# Shaping a minibinder for ribosomal protein bL21

An arginine stands out at this site on bL21, a protein of the bacterial large ribosomal subunit. It brings a positive charge to a surface of strands rich in leucine, isoleucine and valine.

Target sequence: MYAIVEAGGKQHKVEVGQRVLVERIWPEAEAGTQVTFDRVLLVRTDQAVRLGNPTVAGATVKATVLRPLRGEKVIVFKKKRRKQYRRTKGHRQNLFEVRIDAIEA

Starting binder, a helical protein of 81 residues: GEEEDEELEEQAENILMIMNFFLREGGKGYSKAEYKEIRKMAQKLMDSLSKRIKKKGNKRLESLYKELKKTLKKLEKAFEQ

Structure prediction before any mutation:
Amino acid sequence: MYAIVEAGGKQHKVEVGQRVLVERIWPEAEAGTQVTFDRVLLVRTDQAVRLGNPTVAGATVKATVLRPLRGEKVIVFKKKRRKQYRRTKGHRQNLFEVRIDAIEA
Amino acid sequence: GEEEDEELEEQAENILMIMNFFLREGGKGYSKAEYKEIRKMAQKLMDSLSKRIKKKGNKRLESLYKELKKTLKKLEKAFEQ
């Protein structure tokens, strides 16, 4: 059984017991906090595949925040008019490592 | 109406996102069951898009229809082993 969830504009394939790195989409969460992925795009069970439109109705994924992390540096390109200079700004993603506790479908 | 077109657009964009997710995985992590459900939904949406395109020209709906068809063929080829 697995699900595909959307978090922070990214898709993650998740299974119960898995540890996943996700963007911090829960502003008050910290280590030990129980969190929920509300945007479940697909659920696969032994019996069926359910596709969301845009999300699977009644489906949620429960997880526990294990620890905060800083991800890889992300370079943000800013473009201005014809006389452009590129200003490369390093931006590290603020991430959580979460453990998937349950897929409720 | 305009709301129906927006709903079809959102549905098509979501199924495309799922298909492209699986294609980025190199065809790994999905099986015949996922493919069958994706094909069923994509075909249903293509049928709905075709009907709306016939009634009223809409370049965005036409673009989504073509992209659905193209992406579904890619997914089918990646699945056939």

All structures and binding outcomes here are computed predictions, and none is measured. Every edit is made in the binder, on the current lead, which is initially the starting sequence.

## 1. Position 11

Binder Q11, in the first helix, rests against target N53. What does Q11→K do?

The score is about level, so the starting design remains the lead. Lysine also rests on N53, and its charge finds no evident partner.

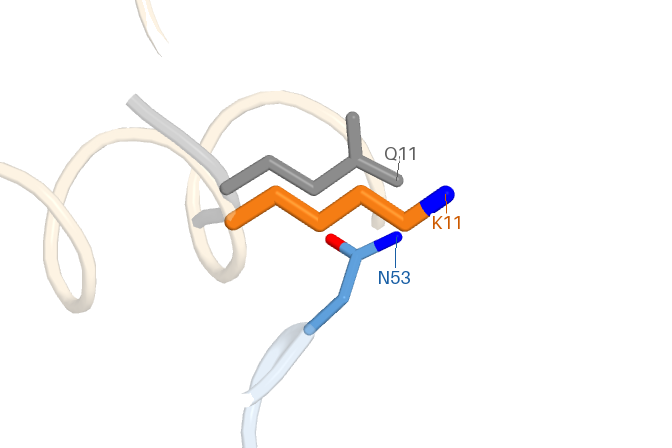
Q11→K beside target N53, with the old side chain gray, the new one orange and target residues blue. Each close-up shows one of several predicted models, with close polar atoms joined by dashes; only those that persist from model to model count as bonds in the text.

## 2. Positions 18 and 78

Binder I18 packs against target L41 and L51, while A78, in the third helix, has no lasting target contact. How does I18→V with A78→L fare?

This design is superior by the score and becomes the current lead. Valine reaches both leucines, L78 stays off the interface, and binder M41 gains contact with target G52. A smaller side chain may let the helices settle closer, but neither edit is tested alone.

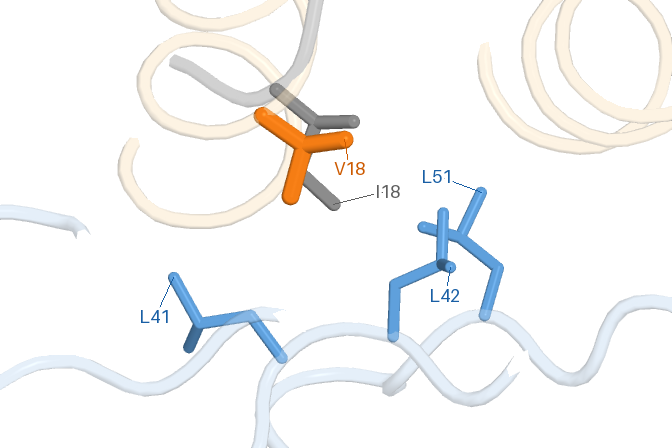
I18→V near target L41, L42 and L51.

## 3. Position 34

Binder E34, in the second helix, forms a salt bridge with target R44, hydrogen-bonds to Y2, and touches Y2 and V49. What follows from E34→Y?

By the score, the result is far inferior, with no reliable binding arrangement predicted. A bulky, neutral ring probably cannot replace a carboxylate that serves both arginine and tyrosine.

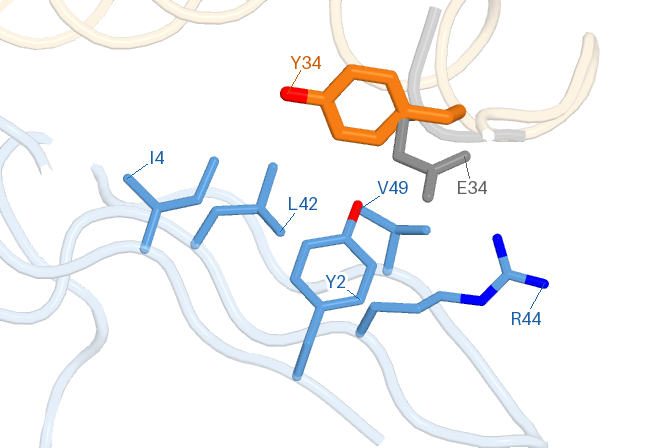
E34→Y overlaid on the earlier pose, near target Y2, R44 and V49.

## 4. Position 14

Binder N14 lies against target P54 and hydrogen-bonds to its backbone. Where does N14→S lead?

It gives a far superior design by the score, and the edit is carried forward. Serine keeps both interactions. Binder F21 gains contact with target Q11, while binder M41 loses target G52. The likely advantage is making the same hydrogen bond in less space.

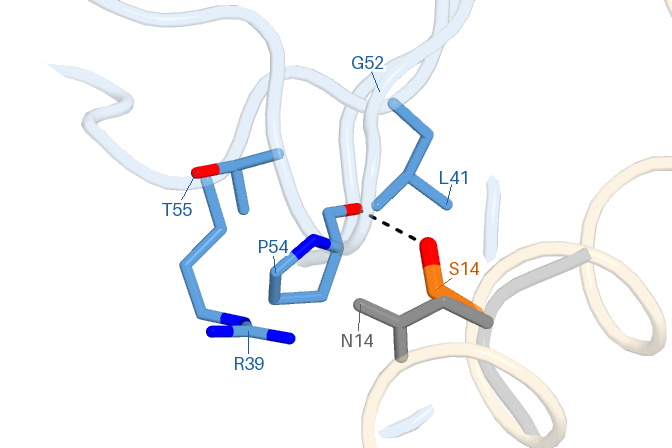
N14→S near target L41, G52 and P54.

## 5. Positions 10, 17, 37 and 41

Binder E10 touches target P54, M17 meets target E6 and Q11, E37 meets V49, and M41 meets L51 and N53. What comes of E10→W, M17→L, E37→F and M41→Y together?

The score marks this design as far inferior, and its placement is uncertain. Three added aromatic side chains may crowd the interface, though no one edit can be blamed.

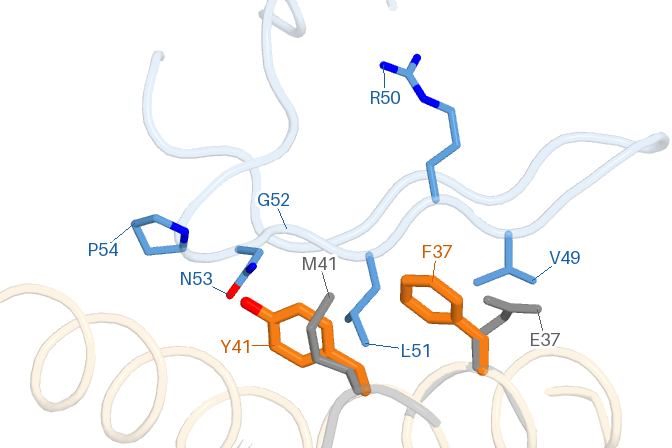
E37→F and M41→Y overlaid on the earlier pose, along target V49 to P54.

## 6. Positions 11 and 34

Binder Q11 touches target N53, and E34 engages target Y2, R44 and V49. How do Q11→K and E34→D work together?

The pair is far inferior by the score. K11 makes a backbone hydrogen bond with N53. D34 keeps the bonds to Y2 and R44 but leaves V49, and binder S31 loses its hydrogen bond to R44. Since Q11→K was neutral earlier, the shorter acid may fit poorly in these particular surroundings.

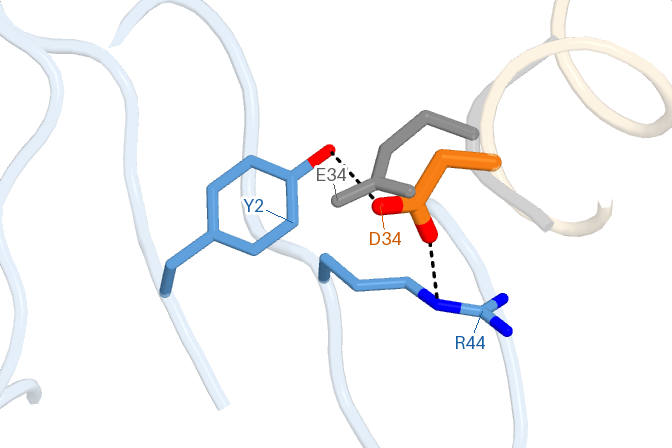
E34→D near target Y2 and R44, with the old binder overlaid on the new pose.

## 7. Positions 22 and 34

Binder F22 covers target I4 and L42, while E34 bonds to Y2 and R44. What happens with F22→A and E34→D?

A far inferior score follows, without a dependable pose. Alanine probably leaves the hydrophobic patch uncovered, although the shortened acid may contribute too.

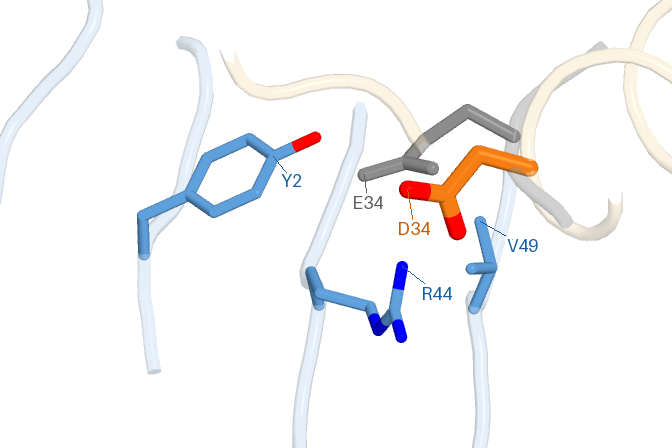
E34→D overlaid on the earlier pose, near target Y2, R44 and V49.

## 8. Position 11

Binder Q11 still rests on target N53. What about Q11→L?

The design is inferior by the score. Leucine touches both N53 and P54, and binder M17 gains target L41. These added contacts do not explain the decline, though this spot may prefer a polar tip, as glutamine and lysine have.

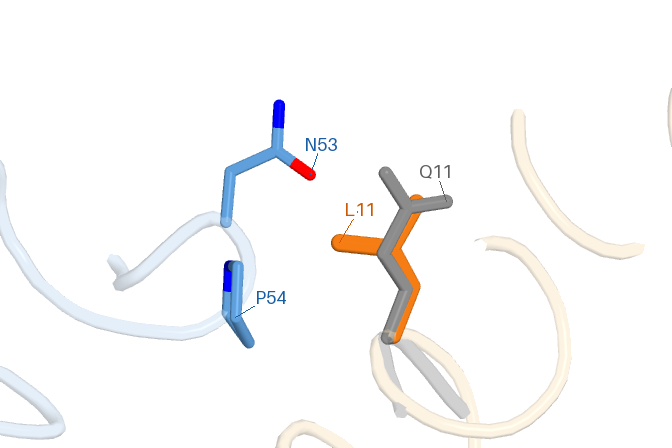
Q11→L beside target N53 and P54.

## 9. Positions 33 and 34

Binder A33 only grazes target R44 and V49, next to E34 and its bonds to Y2 and R44. How does the design respond to A33→I and E34→R?

It is far inferior by the score and has no trustworthy pose. Facing R44 with another positive charge plausibly turns attraction into repulsion, while isoleucine's share is unknown.

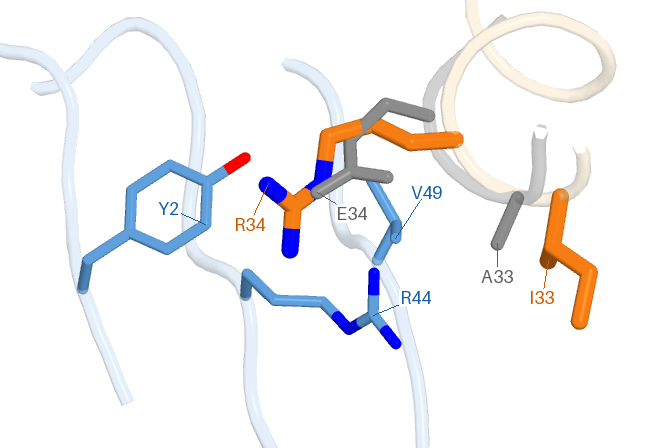
A33→I and E34→R overlaid on the earlier pose, near target Y2, R44 and V49.

## 10. Position 13

Binder E13, in the first helix, makes no persistent target contact. What is the effect of E13→R?

The score hardly moves, and the current lead stays. Binder M17 gains target L41, but arginine itself finds no steady partner, which probably explains why this charge reversal matters so little.

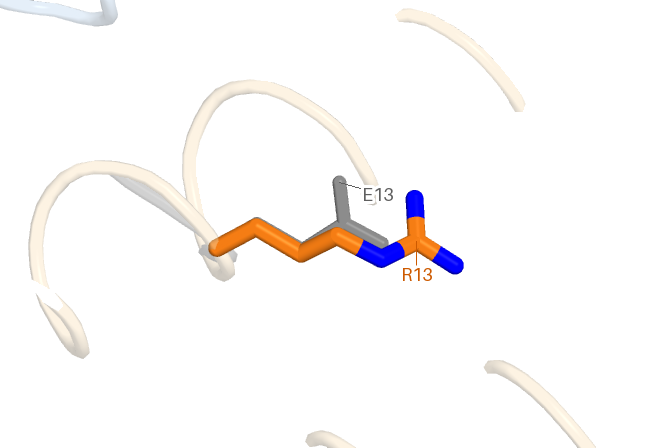
E13→R, with no target residue close enough to draw.

## 11. Positions 14 and 33

Binder S14 hydrogen-bonds to the backbone of target P54, and A33 brushes R44 and V49. What do S14→Y and A33→P bring?

By the score, they make a far inferior design. Tyrosine touches target R39, L41 and P54, trading the backbone hydrogen bond for one to R39. P33 remains peripheral, and binder M41 loses target N53. The ring may be too large, or proline may disturb the second helix.

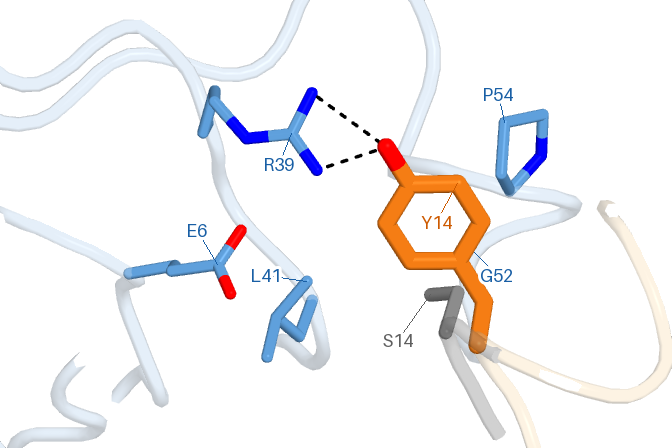
S14→Y near target R39, L41 and P54.

## 12. Position 14

Binder S14 sits against target P54, bonded to its backbone. How does S14→L do alone?

Its score is far inferior, and the prediction settles on no clear arrangement. Leucine adds bulk and cannot make the side-chain hydrogen bond, which suggests a tight, polar niche.

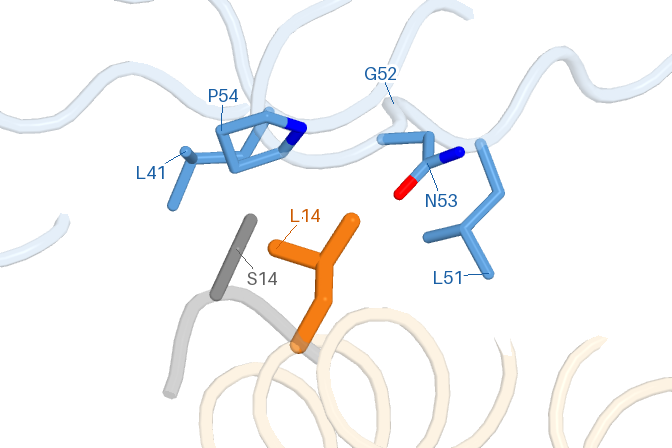
S14→L near target L41, L51 and P54.

## 13. Positions 21, 30, 34 and 41

Binder F21 touches target I4, Q11 and K13, and loop residue Y30 touches Y2 and K13. Binder E34 engages target Y2, R44 and V49, while M41 meets L51 and N53. What results from F21→L, Y30→F, E34→D and M41→R?

The combination is superior by the score, and all four edits enter the current lead. L21 adds target H12, and F30 retains its neighbors. D34 keeps its bonds to Y2 and R44, while R41 lies on L51 and hydrogen-bonds to the G52 backbone.

Binder M17 and R24 also gain backbone hydrogen bonds with target Q11, although binder F22 loses L42 and S31 loses R44. The new bonds may outweigh these losses, but no edit can be credited separately. Aspartate at 34 can evidently work in suitable company.

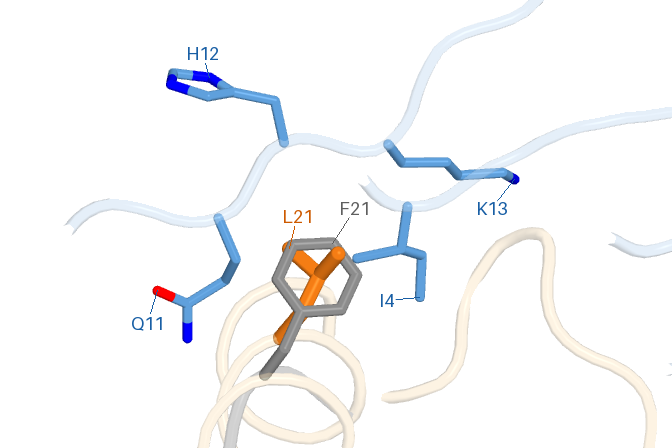
F21→L near target I4, Q11, H12 and K13.

## 14. Positions 10, 14, 34 and 38

Binder E10 and S14 meet target P54, D34 bonds to Y2 and R44, and I38 skims L42 and L51. How do E10→F, S14→I, D34→Y and I38→F fare?

This set is far inferior by the score, with no convincing pose. Losing both the serine hydrogen bond and the salt bridge is a likely cause.

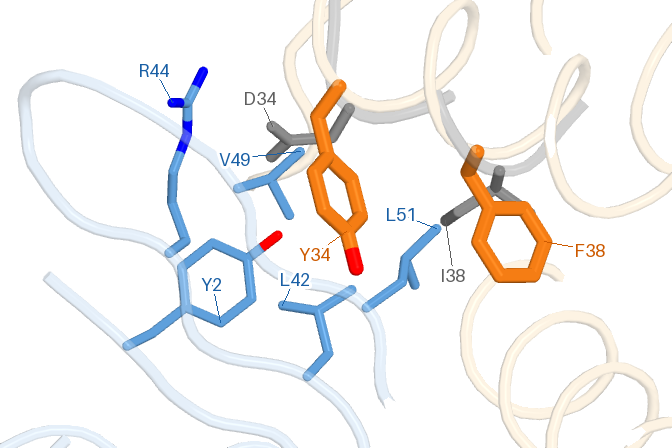
D34→Y and I38→F overlaid on the earlier pose, near target Y2, L42, R44 and L51.

## 15. Positions 11, 14, 17 and 18

Binder Q11 touches target N53, and S14 bonds to P54. Binder M17 spans target E6, G9, Q11 and L41, while V18 meets L41 and L51. What follows from Q11→Y, S14→F, M17→I and V18→W?

The design comes out far inferior by the score and cannot be placed reliably. So much added bulk probably holds the first helix away from the target.

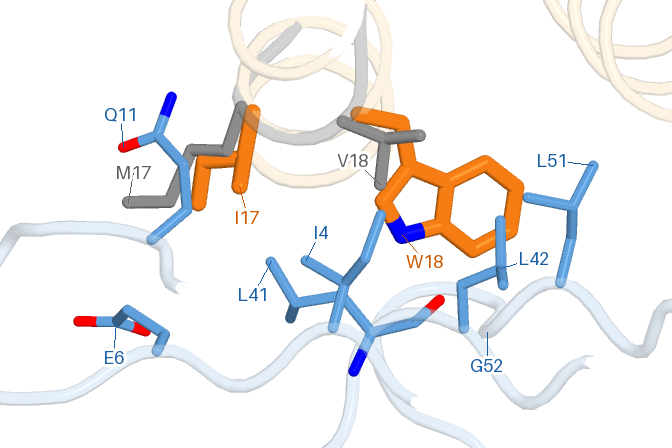
M17→I and V18→W overlaid on the earlier pose, near target E6, Q11, L41 and L51.

## 16. Positions 10, 17, 34 and 41

Binder E10 touches target P54, and M17 lies across target E6, G9, Q11 and L41. Binder D34 bonds to Y2 and R44, and R41 to G52. What do E10→I, M17→Y, D34→F and R41→D produce?

They yield a far inferior score and an unresolved pose. Phenylalanine cannot form the salt bridge, and aspartate cannot donate arginine's hydrogen bond, so several losses may combine.

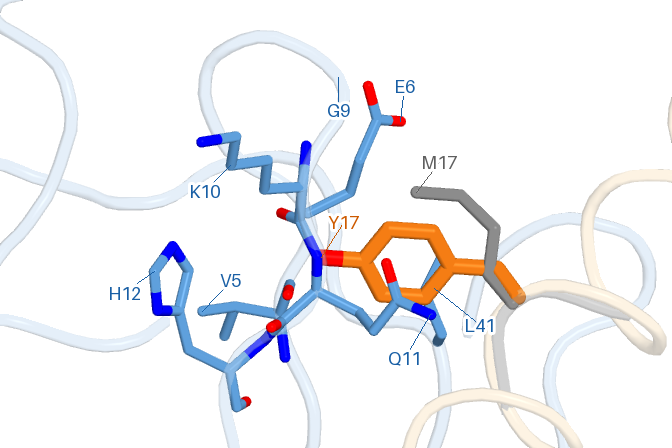
M17→Y overlaid on the earlier pose, near target E6, G9, Q11 and L41.

## 17. Positions 10, 11, 21 and 34

Binder E10 and Q11 touch target P54 and N53. Binder L21 covers target I4 and Q11 through K13, and D34 bonds to Y2 and R44. What comes of E10→D, Q11→G, L21→E and D34→R?

By the score this design is far inferior, and no credible pose emerges. Repulsion from R44, a charge against I4 and a helix loosened by glycine could all contribute.

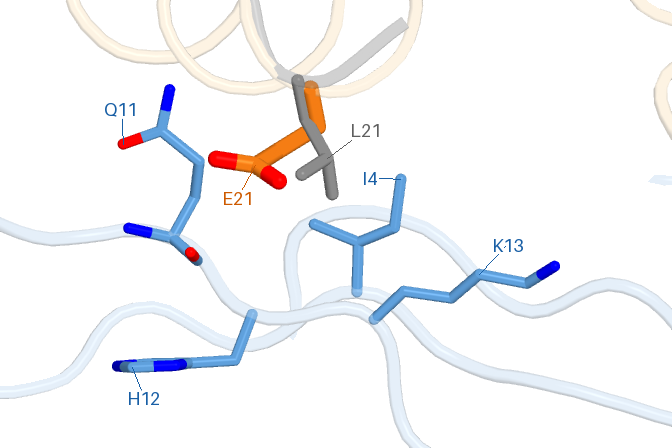
L21→E overlaid on the earlier pose, near target I4, Q11, H12 and K13.

## What this target wants

Design 13 is the best overall, far superior to the start by the score and with a confidently predicted interface. It carries N14→S, I18→V, F21→L, Y30→F, E34→D, M41→R and A78→L.

Its sequence: GEEEDEELEEQAESILMVMNLFLREGGKGFSKADYKEIRKRAQKLMDSLSKRIKKKGNKRLESLYKELKKTLKKLEKLFEQ

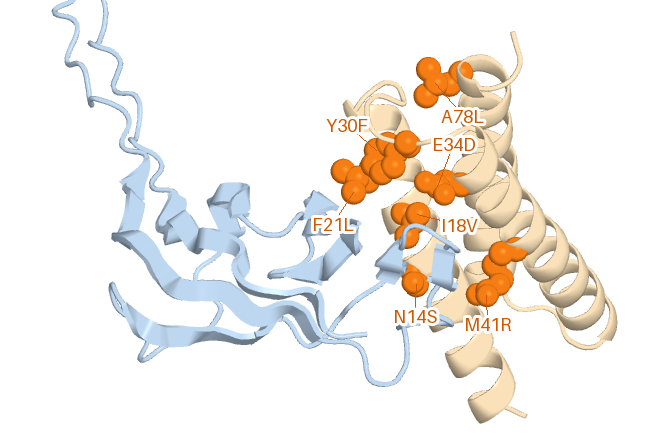
The final complex, with the target pale blue, the binder pale orange and side chains changed from the start as orange spheres.

The predictions favor a small hydrogen-bonding residue at binder position 14, facing the backbone of target P54. They also favor an acid at 34, facing target Y2 and R44, with glutamate or aspartate suitable depending on the surrounding edits.

Between these polar anchors, the favored binder is hydrophobic. Its M17 and V18 cover target L41, V18 also meets L51, and L21 and F22 cover I4. Binder F30 lies against target Y2 and K13, while R24 and R41 add hydrogen bonds to the target backbone, though their separate value is untested.

The predictions argue against bulk at binder position 14, aromatic or positive side chains at 34, and leucine at 11. Less certainly, they disfavor shrinking F22 or adding several large rings at once.